# Antibody recognition of a charged helical surface on a phosphohydrolase

A surface crowded with arginines and carboxylates poses a chemical problem: charged groups give up water reluctantly, and a partner attracted to one may be repelled by its neighbor. The site considered here, on a metal-dependent phosphohydrolase from Desulfovibrionaceae, combines such groups with a small nonpolar patch. The binder is an antibody Fv. Its structures and all effects on binding are model predictions, untested by experiment.

Target sequence: MSGNPWNQTFSGLAFDLLDPLSNMVNIKDIAHALSNQCRFNGHCKRFYSVAEHCVYVSRVVPKPMRYLALLHDAAETYTNDITRPLKSLLPDFRDVESRIWEVVAHRLNLPREIPEEIHVADQRLLATESEYLMAPAPRPWMVGVEPYDLREIGLRHPGQFGLLPRDAHRMFLERFAELSILEDRS

Starting Fv: VH: EVKLVESGGGLVQPGGSLKLSCATSGFTFSKYSMYWVRQNSEKRLEWVAFILYDGSRQFYADIVKGRFTISRDNAKNTLYLQMSRLKSEDTAMYYCTRDAYSSDDEPRIGFYFKDWGQGTLVTVSA VL: DIQMTQTTSSLSASLGDRVTISCRASQDVYDMLNWYQQKPDGTVKLLIFYADKLESGVPSRFSGSGSGTDYSLTISNLEQEDIATYFCQQYDFLKLTFGGGTKLEIL

This is the structural model for those sequences.
């Protein structure tokens, strides 16, 4: 047993934050944690999870990238969703997060590098989410970013945003299972 | 409205082969993933095989892997199960089932057995 | 593989009664659990999906509950047409497994 800091996971594993191993990572812990983690540090008008966000990103990227897009934030299972401005003040956190991502990506058979198309989709979805889930911005922070139409992310109206954790968990696992079949990863 | 009609069951000796068919109507067959599920004489239900709506992916229960082949003909709206090297434990009522979702839905696969046929009986006996 | 256990294989009740049928999983199935009804003639239909979601066209006297490893199907105000065998099924990815069934008879 290392003396390193660790957190207990939903499945009862000890996740080592400084020296994580592949056998500490599984999809059930990821789906549980991401569906219970709020986006935007909890400042949305209603609960909105990382899991729900990841499902929508997976819907708007090119077909070969959909599995990776669903899982691109999976390291947040172990680090939480820290906002980008705060993260920029915490270089040690970035190092820890990067290490965790390497292990998560290895465990899930994912490339370490996130394609630009996923970054673009993530940014465009943030603009859509901000429009419908946040109070009007007091200062511009989505300059030059074109939001998705709700139909592009599979929604017909804004009331469909904000699944509670149980429903977001279901949506995430069903999408994971679907993409595992379509990508032949079962 | 949805109809699933199995056929091709019968009595076969161990080691033999059978090919089951499921004729479908009342829905756009090429948009739905399909399954075979069986029920033995002790009334236990067991998933047997899965095929994706476009036929590009197939999955099998471990107990039938290598012996059974699921296939589909989307032009004829028909699902098939080719069974070979049959064993006595393969004796069961075989059901054709349809997935809850179509290829136009989100998600496109629900992994539920929403619609069931009436079954076709396979008896493997010496 | 995940084993699904329905310890009660047979159950008798009277018309109008409320009955509960239990299903236990060998590990957490994260509410990814369905209930099916098989009538005596062999006809099977989906009743409940995702532990507590009622399938379209199923009477509201049916309900599902539970979490983790322990799940239940409740039938209130039993009717003659509810004579059937009830199966739970987990669908956590393509390892789809069923409980052994609970046969319901009405006295």
């Amino acid at each position: 047993m290392s003396g390193n800091p660790w957190n207990q996971t939903f499945s009862g594993l000890a996740f080592d934050l400084l020296d994580p191993l592949s056998n500490m990572v599984n999809i059930k812990d990821i789906a549980h944690a991401l569906s219970n983690q709020c986006r935007f540090n909890g400042h949305c008008k209603r609960f909105y999870s990382v899991a729900e966000h990841c499902v929508y990103v997976s819907r708007v990227v090119p077909k070969p990238m959909r599995y990776l897009a669903l899982l691109h934030d999976a390291a947040e299972t172990y680090t939480n969703d820290i906002t980008r401005p705060l993260k920029s003040l915490l270089p040690d956190f970035r190092d820890v997060e990067s290490r965790i991502w390497e292990v998560v990506a290895h465990r899930l058979n994912l490339p370490r590098e996130i394609p630009e198309e996923i970054h673009v989709a993530d940014q465009r979805l943030l603009a859509t989410e901000s429009e419908y889930l946040m109070a009007p911005a007091p200062r511009p922070w989505m300059v030059g970013v074109e939001p998705y139409d709700l139909r592009e992310i599979g929604l017909r109206h804004p009331g469909q945003f904000g699944l509670l954790p149980r429903d977001a968990h279901r949506m995430f696992l069903e999408r994971f299972a679907e993409l595992s079949i379509l990508e032949d990863r079962s | 409205e949805v109809k699933l009609v199995e056929s091709g069951g019968g009595l076969v000796q161990p080691g033999g082969s059978l090919k089951l068919s499921c004729a479908t109507s009342g829905f756009t067959f090429s948009k739905y993933s399909m399954y075979w599920v069986r029920q033995n004489s002790e009334k236990r239900l067991e998933w047997v095989a899965f095929i994706l709506y476009d036929g590009s992916r197939q999955f099998y229960a471990d107990i039938v892997k290598g012996r059974f082949t699921i296939s589909r003909d989307n032009a004829k709206n028909t699902l098939y199960l080719q069974m070979s090297r049959l064993k006595s434990e393969d004796t069961a009522m075989y059901y054709c089932t349809r997935d809850a979702y179509s290829s136009d839905d989100e998600p496109r696969i629900g992994f539920y057995f929403k619609d069931w046929g009436q079954g076709t009986l396979v008896t493997v006996s010496a | 593989d995940i084993q699904m256990t329905q310890t009660t294989s047979s159950l008798s009740a009277s018309l109008g009664d409320r009955v509960t049928i239990s299903c236990r999983a060998s590990q957490d199935v994260y509410d990814m659990l369905n209930w099916y009804q098989q009538k005596p003639d062999g006809t099977v239909k989906l009743l409940i999906f995702y532990a507590d979601k009622l399938e379209s066209g199923v009477p509201s006297r049916f309900s599902g509950s539970g979490s983790g490893t322990d799940y239940s199907l409740t039938i209130s105000n039993l009717e003659q047409e509810d004579i059937a065998t009830y199966f739970c099924q987990q669908y956590d990815f393509l390892k789809l497994t069923f409980g052994g069934g609970t046969k319901l008879e009405i006295l």

Numbering runs sequentially along each chain, without an antibody numbering scheme. Each design is compared with the best so far, called the parent sequence.

## The heavy-chain loops around target I181

Heavy-chain R57K + Y101K + F111L is computed to be favorable and becomes the parent sequence. In CDR-H2, R57 hydrogen-bonds to the backbone of target I181 and L182, whereas lysine only rests against target D184. In CDR-H3, position 101 loses its hydrogen bond to target R170, and L111 keeps target I181 but releases A177. Light-chain D92 also loses its salt bridge to target K28. These losses do not explain the gain.

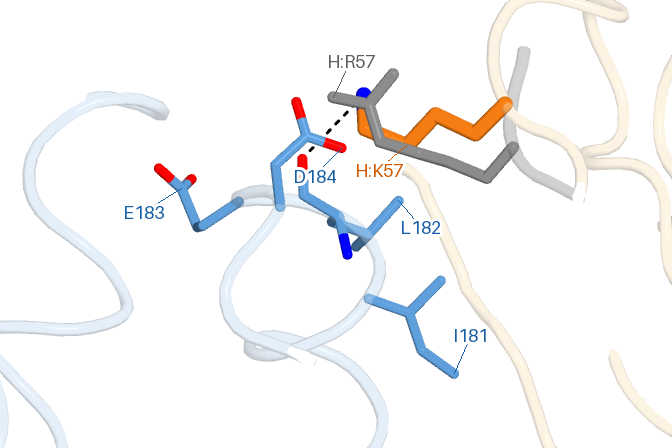
Heavy-chain R57K beside target I181, L182 and D184, with the old side chain gray, the new one orange and target residues blue. The close-ups each come from a single predicted structure, whose polar contacts are dashed; the text counts only contacts that most of the models share.

With heavy-chain L52F + L111H and light-chain Y91T, predicted affinity is far lower, and no reliable binding mode emerges. In the parent sequence, L52 and L111 cover target L182 and I181, respectively, while Y91 has no persistent contact. A bulkier ring or a polar imidazole may fit this aliphatic patch poorly.

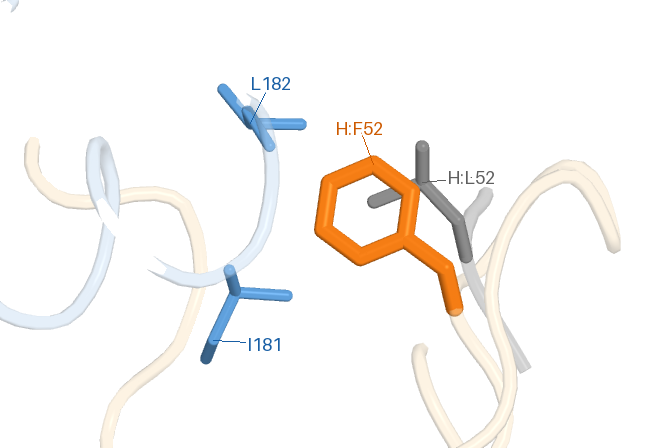
Heavy-chain L52F with target I181 and L182.

## The basic face and its borders

Predicted affinity is higher for heavy-chain E106Q + light-chain Y50F, and both mutations are retained. Position 106 exchanges a salt bridge with target R175 for packing against target R59. In CDR-L2, F50 loses tyrosine's hydrogen bond to the target R166 backbone, but keeps its own backbone bond and its packing on target R166 and R170. Light-chain D92 regains target K28. Shedding a charge and a hydroxyl may reduce the cost of displacing water.

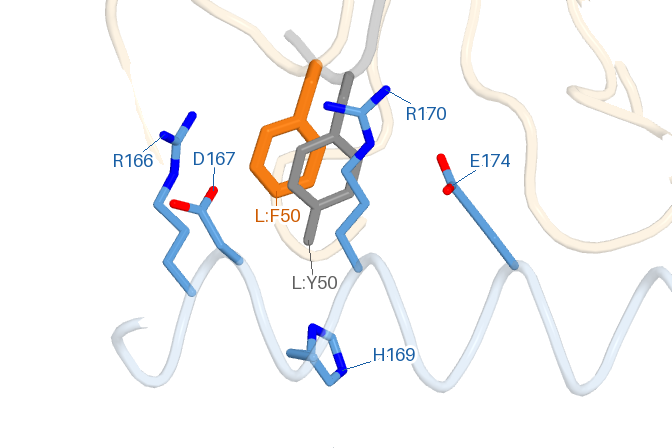
Light-chain Y50F with target R166, H169 and R170.

Heavy-chain I109S + L111Y, together with light-chain D31Q, is computed to be strongly unfavorable and yields no dependable complex. In the parent sequence both heavy-chain residues lie against target I181, and D31 pairs with target R166. Adding hydroxyls at a nonpolar contact and neutralizing a salt bridge are both plausible causes.

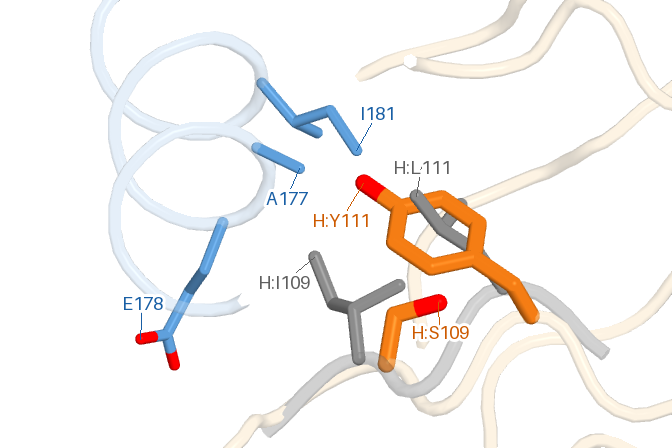
Heavy-chain L111Y and I109S laid onto the parent sequence's pose, near target A177, E178 and I181.

The design with heavy-chain Y53W + Q58K and light-chain Y30D has higher predicted affinity and becomes the parent sequence. Y53 only grazes target L182, whereas the larger indole packs against it. Position 58 has no lasting contact as either residue. In CDR-L1, D30 gives up target F10, keeps K28 and H169, reaches L173 and forms a salt bridge with K28. Neighboring light-chain D28 gains a backbone hydrogen bond to the same lysine. Both better nonpolar coverage and charge pairing may contribute.

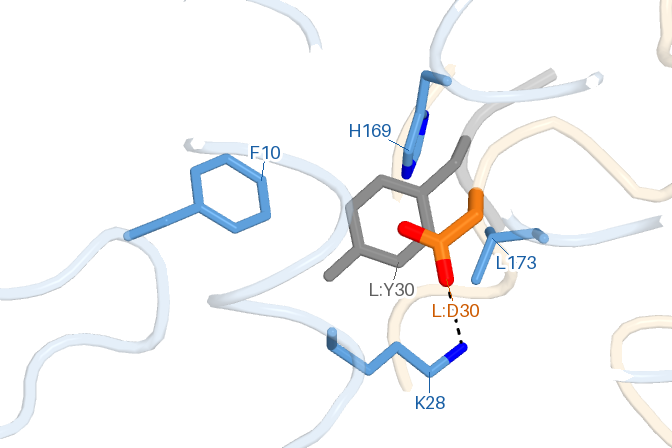
Light-chain Y30D among target F10, K28, H169 and L173.

## The loops and their supporting residues

Heavy-chain K114G + light-chain V29G lowers predicted affinity. Position 114 stays clear of the target, and position 29 merely brushes target K28 before and after. Nevertheless, light-chain F50 moves from target R166 toward E174, while light-chain D31 and D52 gain salt bridges to target R170. Glycine may loosen the loops that position these side chains.

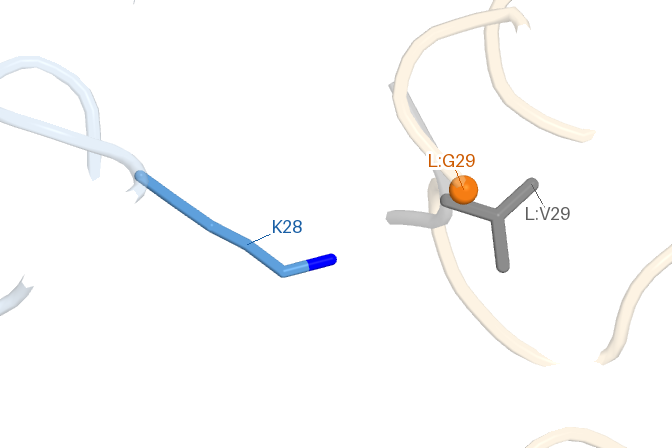
Light-chain V29G near target K28.

Pairing heavy-chain S33A with light-chain K95L is computed to be unfavorable. Neither position, in CDR-H1 and CDR-L3 respectively, holds a steady target contact before or after mutation, so the contacts offer no explanation.

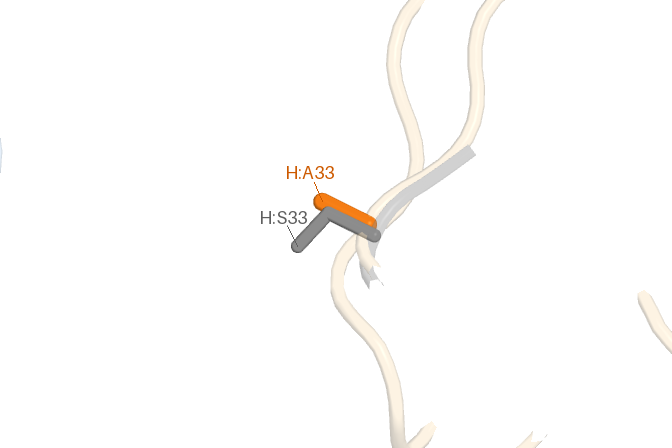
Heavy-chain S33A, with no target residue close enough to draw.

For heavy-chain K57R + P107I and light-chain F50Y, predicted affinity is much lower. R57 and Y50 recover their hydrogen bonds to the target backbone, but position 57 loses the salt bridge that lysine by now makes with target D184. I107 keeps target E174 and trades E178 for R175, while heavy-chain Q106 shifts from target R59 to G154. Removing proline's constraint may rearrange CDR-H3, although the two reversions could share the blame.

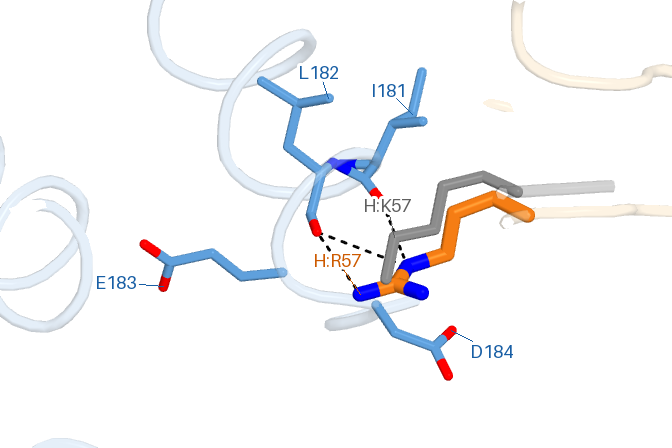
Heavy-chain K57R beside target I181, L182 and D184.

Heavy-chain S33A + Q106E with light-chain V29G is computed to be unfavorable. A33 makes no contact, like the serine it replaces, and G29 loses valine's marginal contact with target K28. E106 adds a salt bridge to target R59 but sits near target E178, whose repulsion may offset it. Light-chain F50 again leaves target R166 for E174.

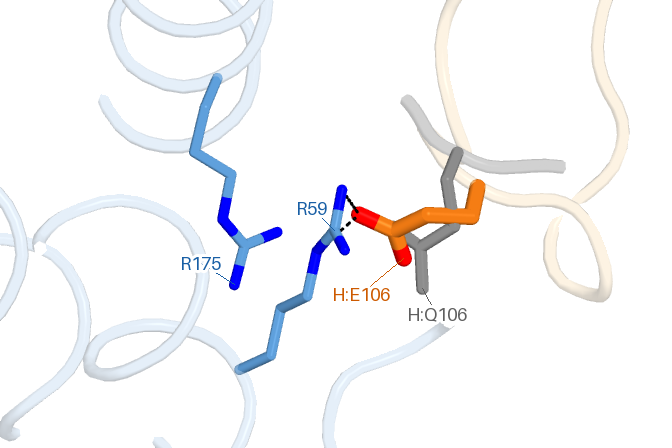
Heavy-chain Q106E with target R59 and R175.

Predicted affinity is lower with heavy-chain K114G + light-chain K95L. Neither site engages the target in either form, yet CDR-H3 contacts change: Q106 loses target R59, and P107 loses target E174 and E178. New salt bridges, from heavy-chain K101 to target E174 and from light-chain K53 to target D167, apparently fail to compensate.

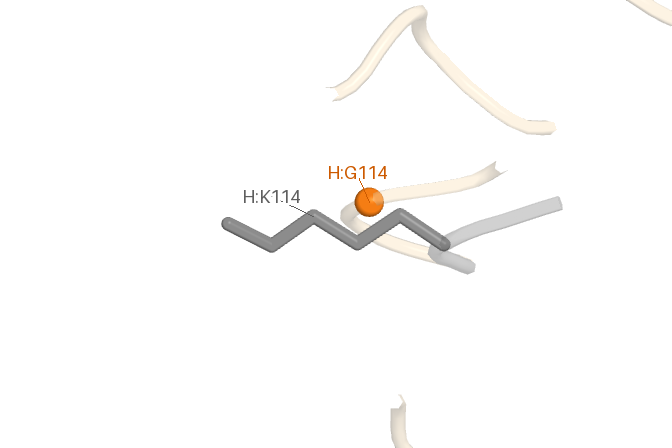
Heavy-chain K114G, with no target residue near enough to be shown.

## The CDR-H3 tip, the nonpolar patch and CDR-L1

Heavy-chain Q106W + P107Y gives much lower predicted affinity. W106 keeps target R59 and adds Y56, I153 and G154. Y107 abandons target E174 and E178 for V55, M171 and R175, hydrogen-bonding to the M171 backbone. The rings touch more surface, but possibly at the price of distorting the loop.

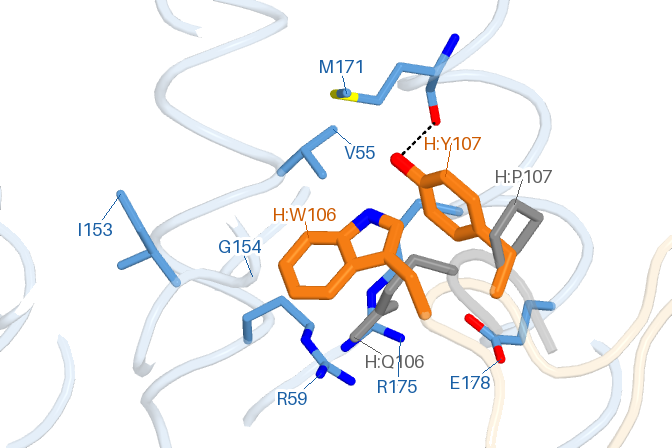
Heavy-chain Q106W + P107Y among target V55, R59, I153, G154, M171 and R175.

The combination of heavy-chain F50I and light-chain D28F is computed to be highly unfavorable. Isoleucine loses the contact that heavy-chain F50 makes with target I181, and heavy-chain L52 moves from target L182 onto I181. F28 keeps the backbone bond to target K28 and reaches target F10, but removes a negative charge near that lysine. Disrupted nonpolar packing is a likely contributor.

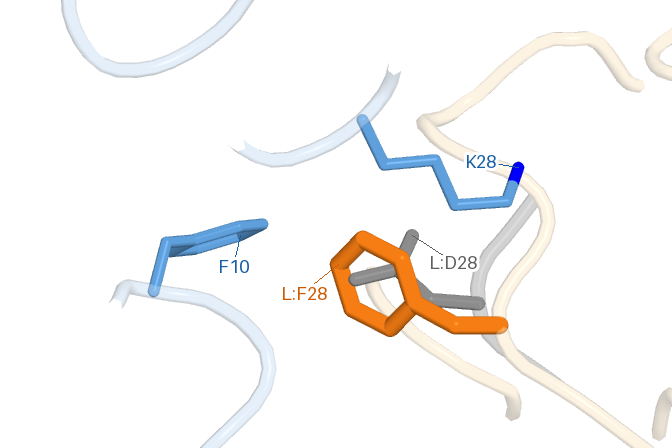
Light-chain D28F with target F10 and K28.

Combining heavy-chain K114G with light-chain V29G + K95L results in lower predicted affinity. None of the new residues contacts the target steadily, and only V29 grazed it before, at K28. Light-chain F50 slips from target R166 toward R170 and E174. Its departure from R166 accompanies every V29G design, suggesting that valine helps hold the light chain in register.

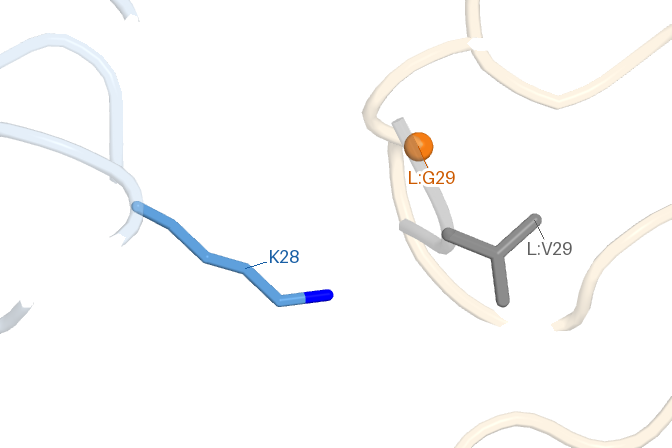
Light-chain V29G beside target K28.

Heavy-chain L52F + L111I with light-chain D31S has far lower predicted affinity, and the model cannot place it with confidence. These mutations alter the side chains covering target L182 and I181 and remove a carboxylate paired with target R166. Each change echoes an earlier design that could not be placed, but none is tested alone.

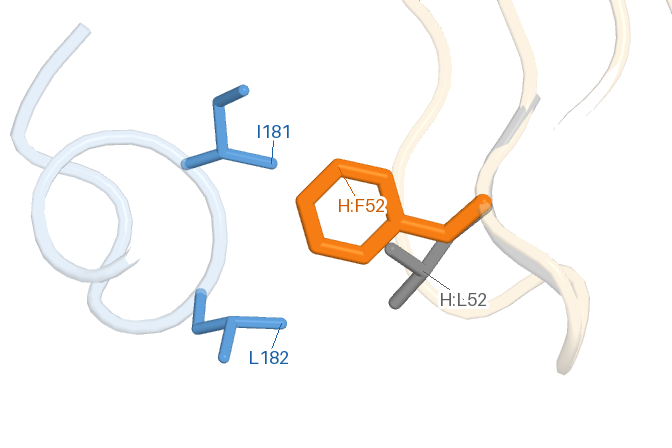
Heavy-chain L52F laid onto the parent sequence's pose, beside target I181 and L182.

## What the site requires

The best design carries heavy-chain Y53W + R57K + Q58K + Y101K + E106Q + F111L and light-chain Y30D + Y50F. Its predicted affinity is far higher than that of the starting Fv, and its interface is modelled with confidence.

Best design: VH: EVKLVESGGGLVQPGGSLKLSCATSGFTFSKYSMYWVRQNSEKRLEWVAFILWDGSKKFYADIVKGRFTISRDNAKNTLYLQMSRLKSEDTAMYYCTRDAKSSDDQPRIGLYFKDWGQGTLVTVSA VL: DIQMTQTTSSLSASLGDRVTISCRASQDVDDMLNWYQQKPDGTVKLLIFFADKLESGVPSRFSGSGSGTDYSLTISNLEQEDIATYFCQQYDFLKLTFGGGTKLEIL

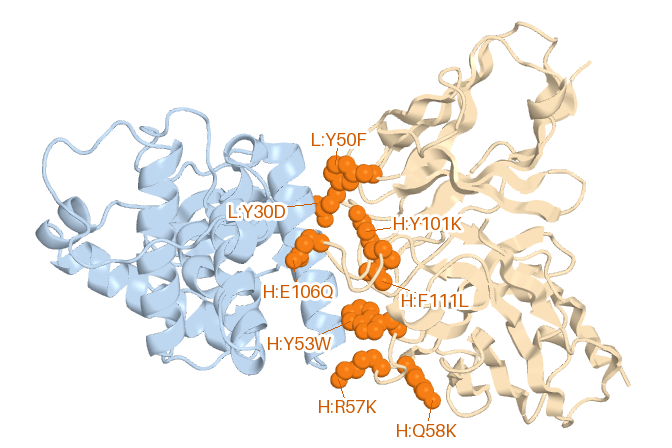
The complete complex, with the target pale blue, the binder pale orange and side chains differing from the start as orange spheres.

Because mutations are made in groups, individual preferences remain inferences. The predictions favor a nonpolar enclosure for target I181 and L182, built from heavy-chain F50, L52, W53, F59, I109 and L111. Around it, they favor complementary charges: heavy-chain K57 at target D184, heavy-chain R108 at target E178, light-chain D30 and D92 at target K28, and light-chain D31 and D52 at target R166. Uncharged residues suit the remaining contacts, with light-chain F50 against target R166 and R170, heavy-chain Q106 at target R59, and heavy-chain P107 over target E174 and E178.

The predictions argue against polar or ill-fitting replacements in the enclosure, large aromatics at the CDR-H3 tip, and loss of the CDR-L1 carboxylates. They also favor preserving residues with little or no target contact, such as light-chain V29 and heavy-chain K114, since extra salt bridges or hydrogen bonds do not appear to repay the loss of well-placed packing.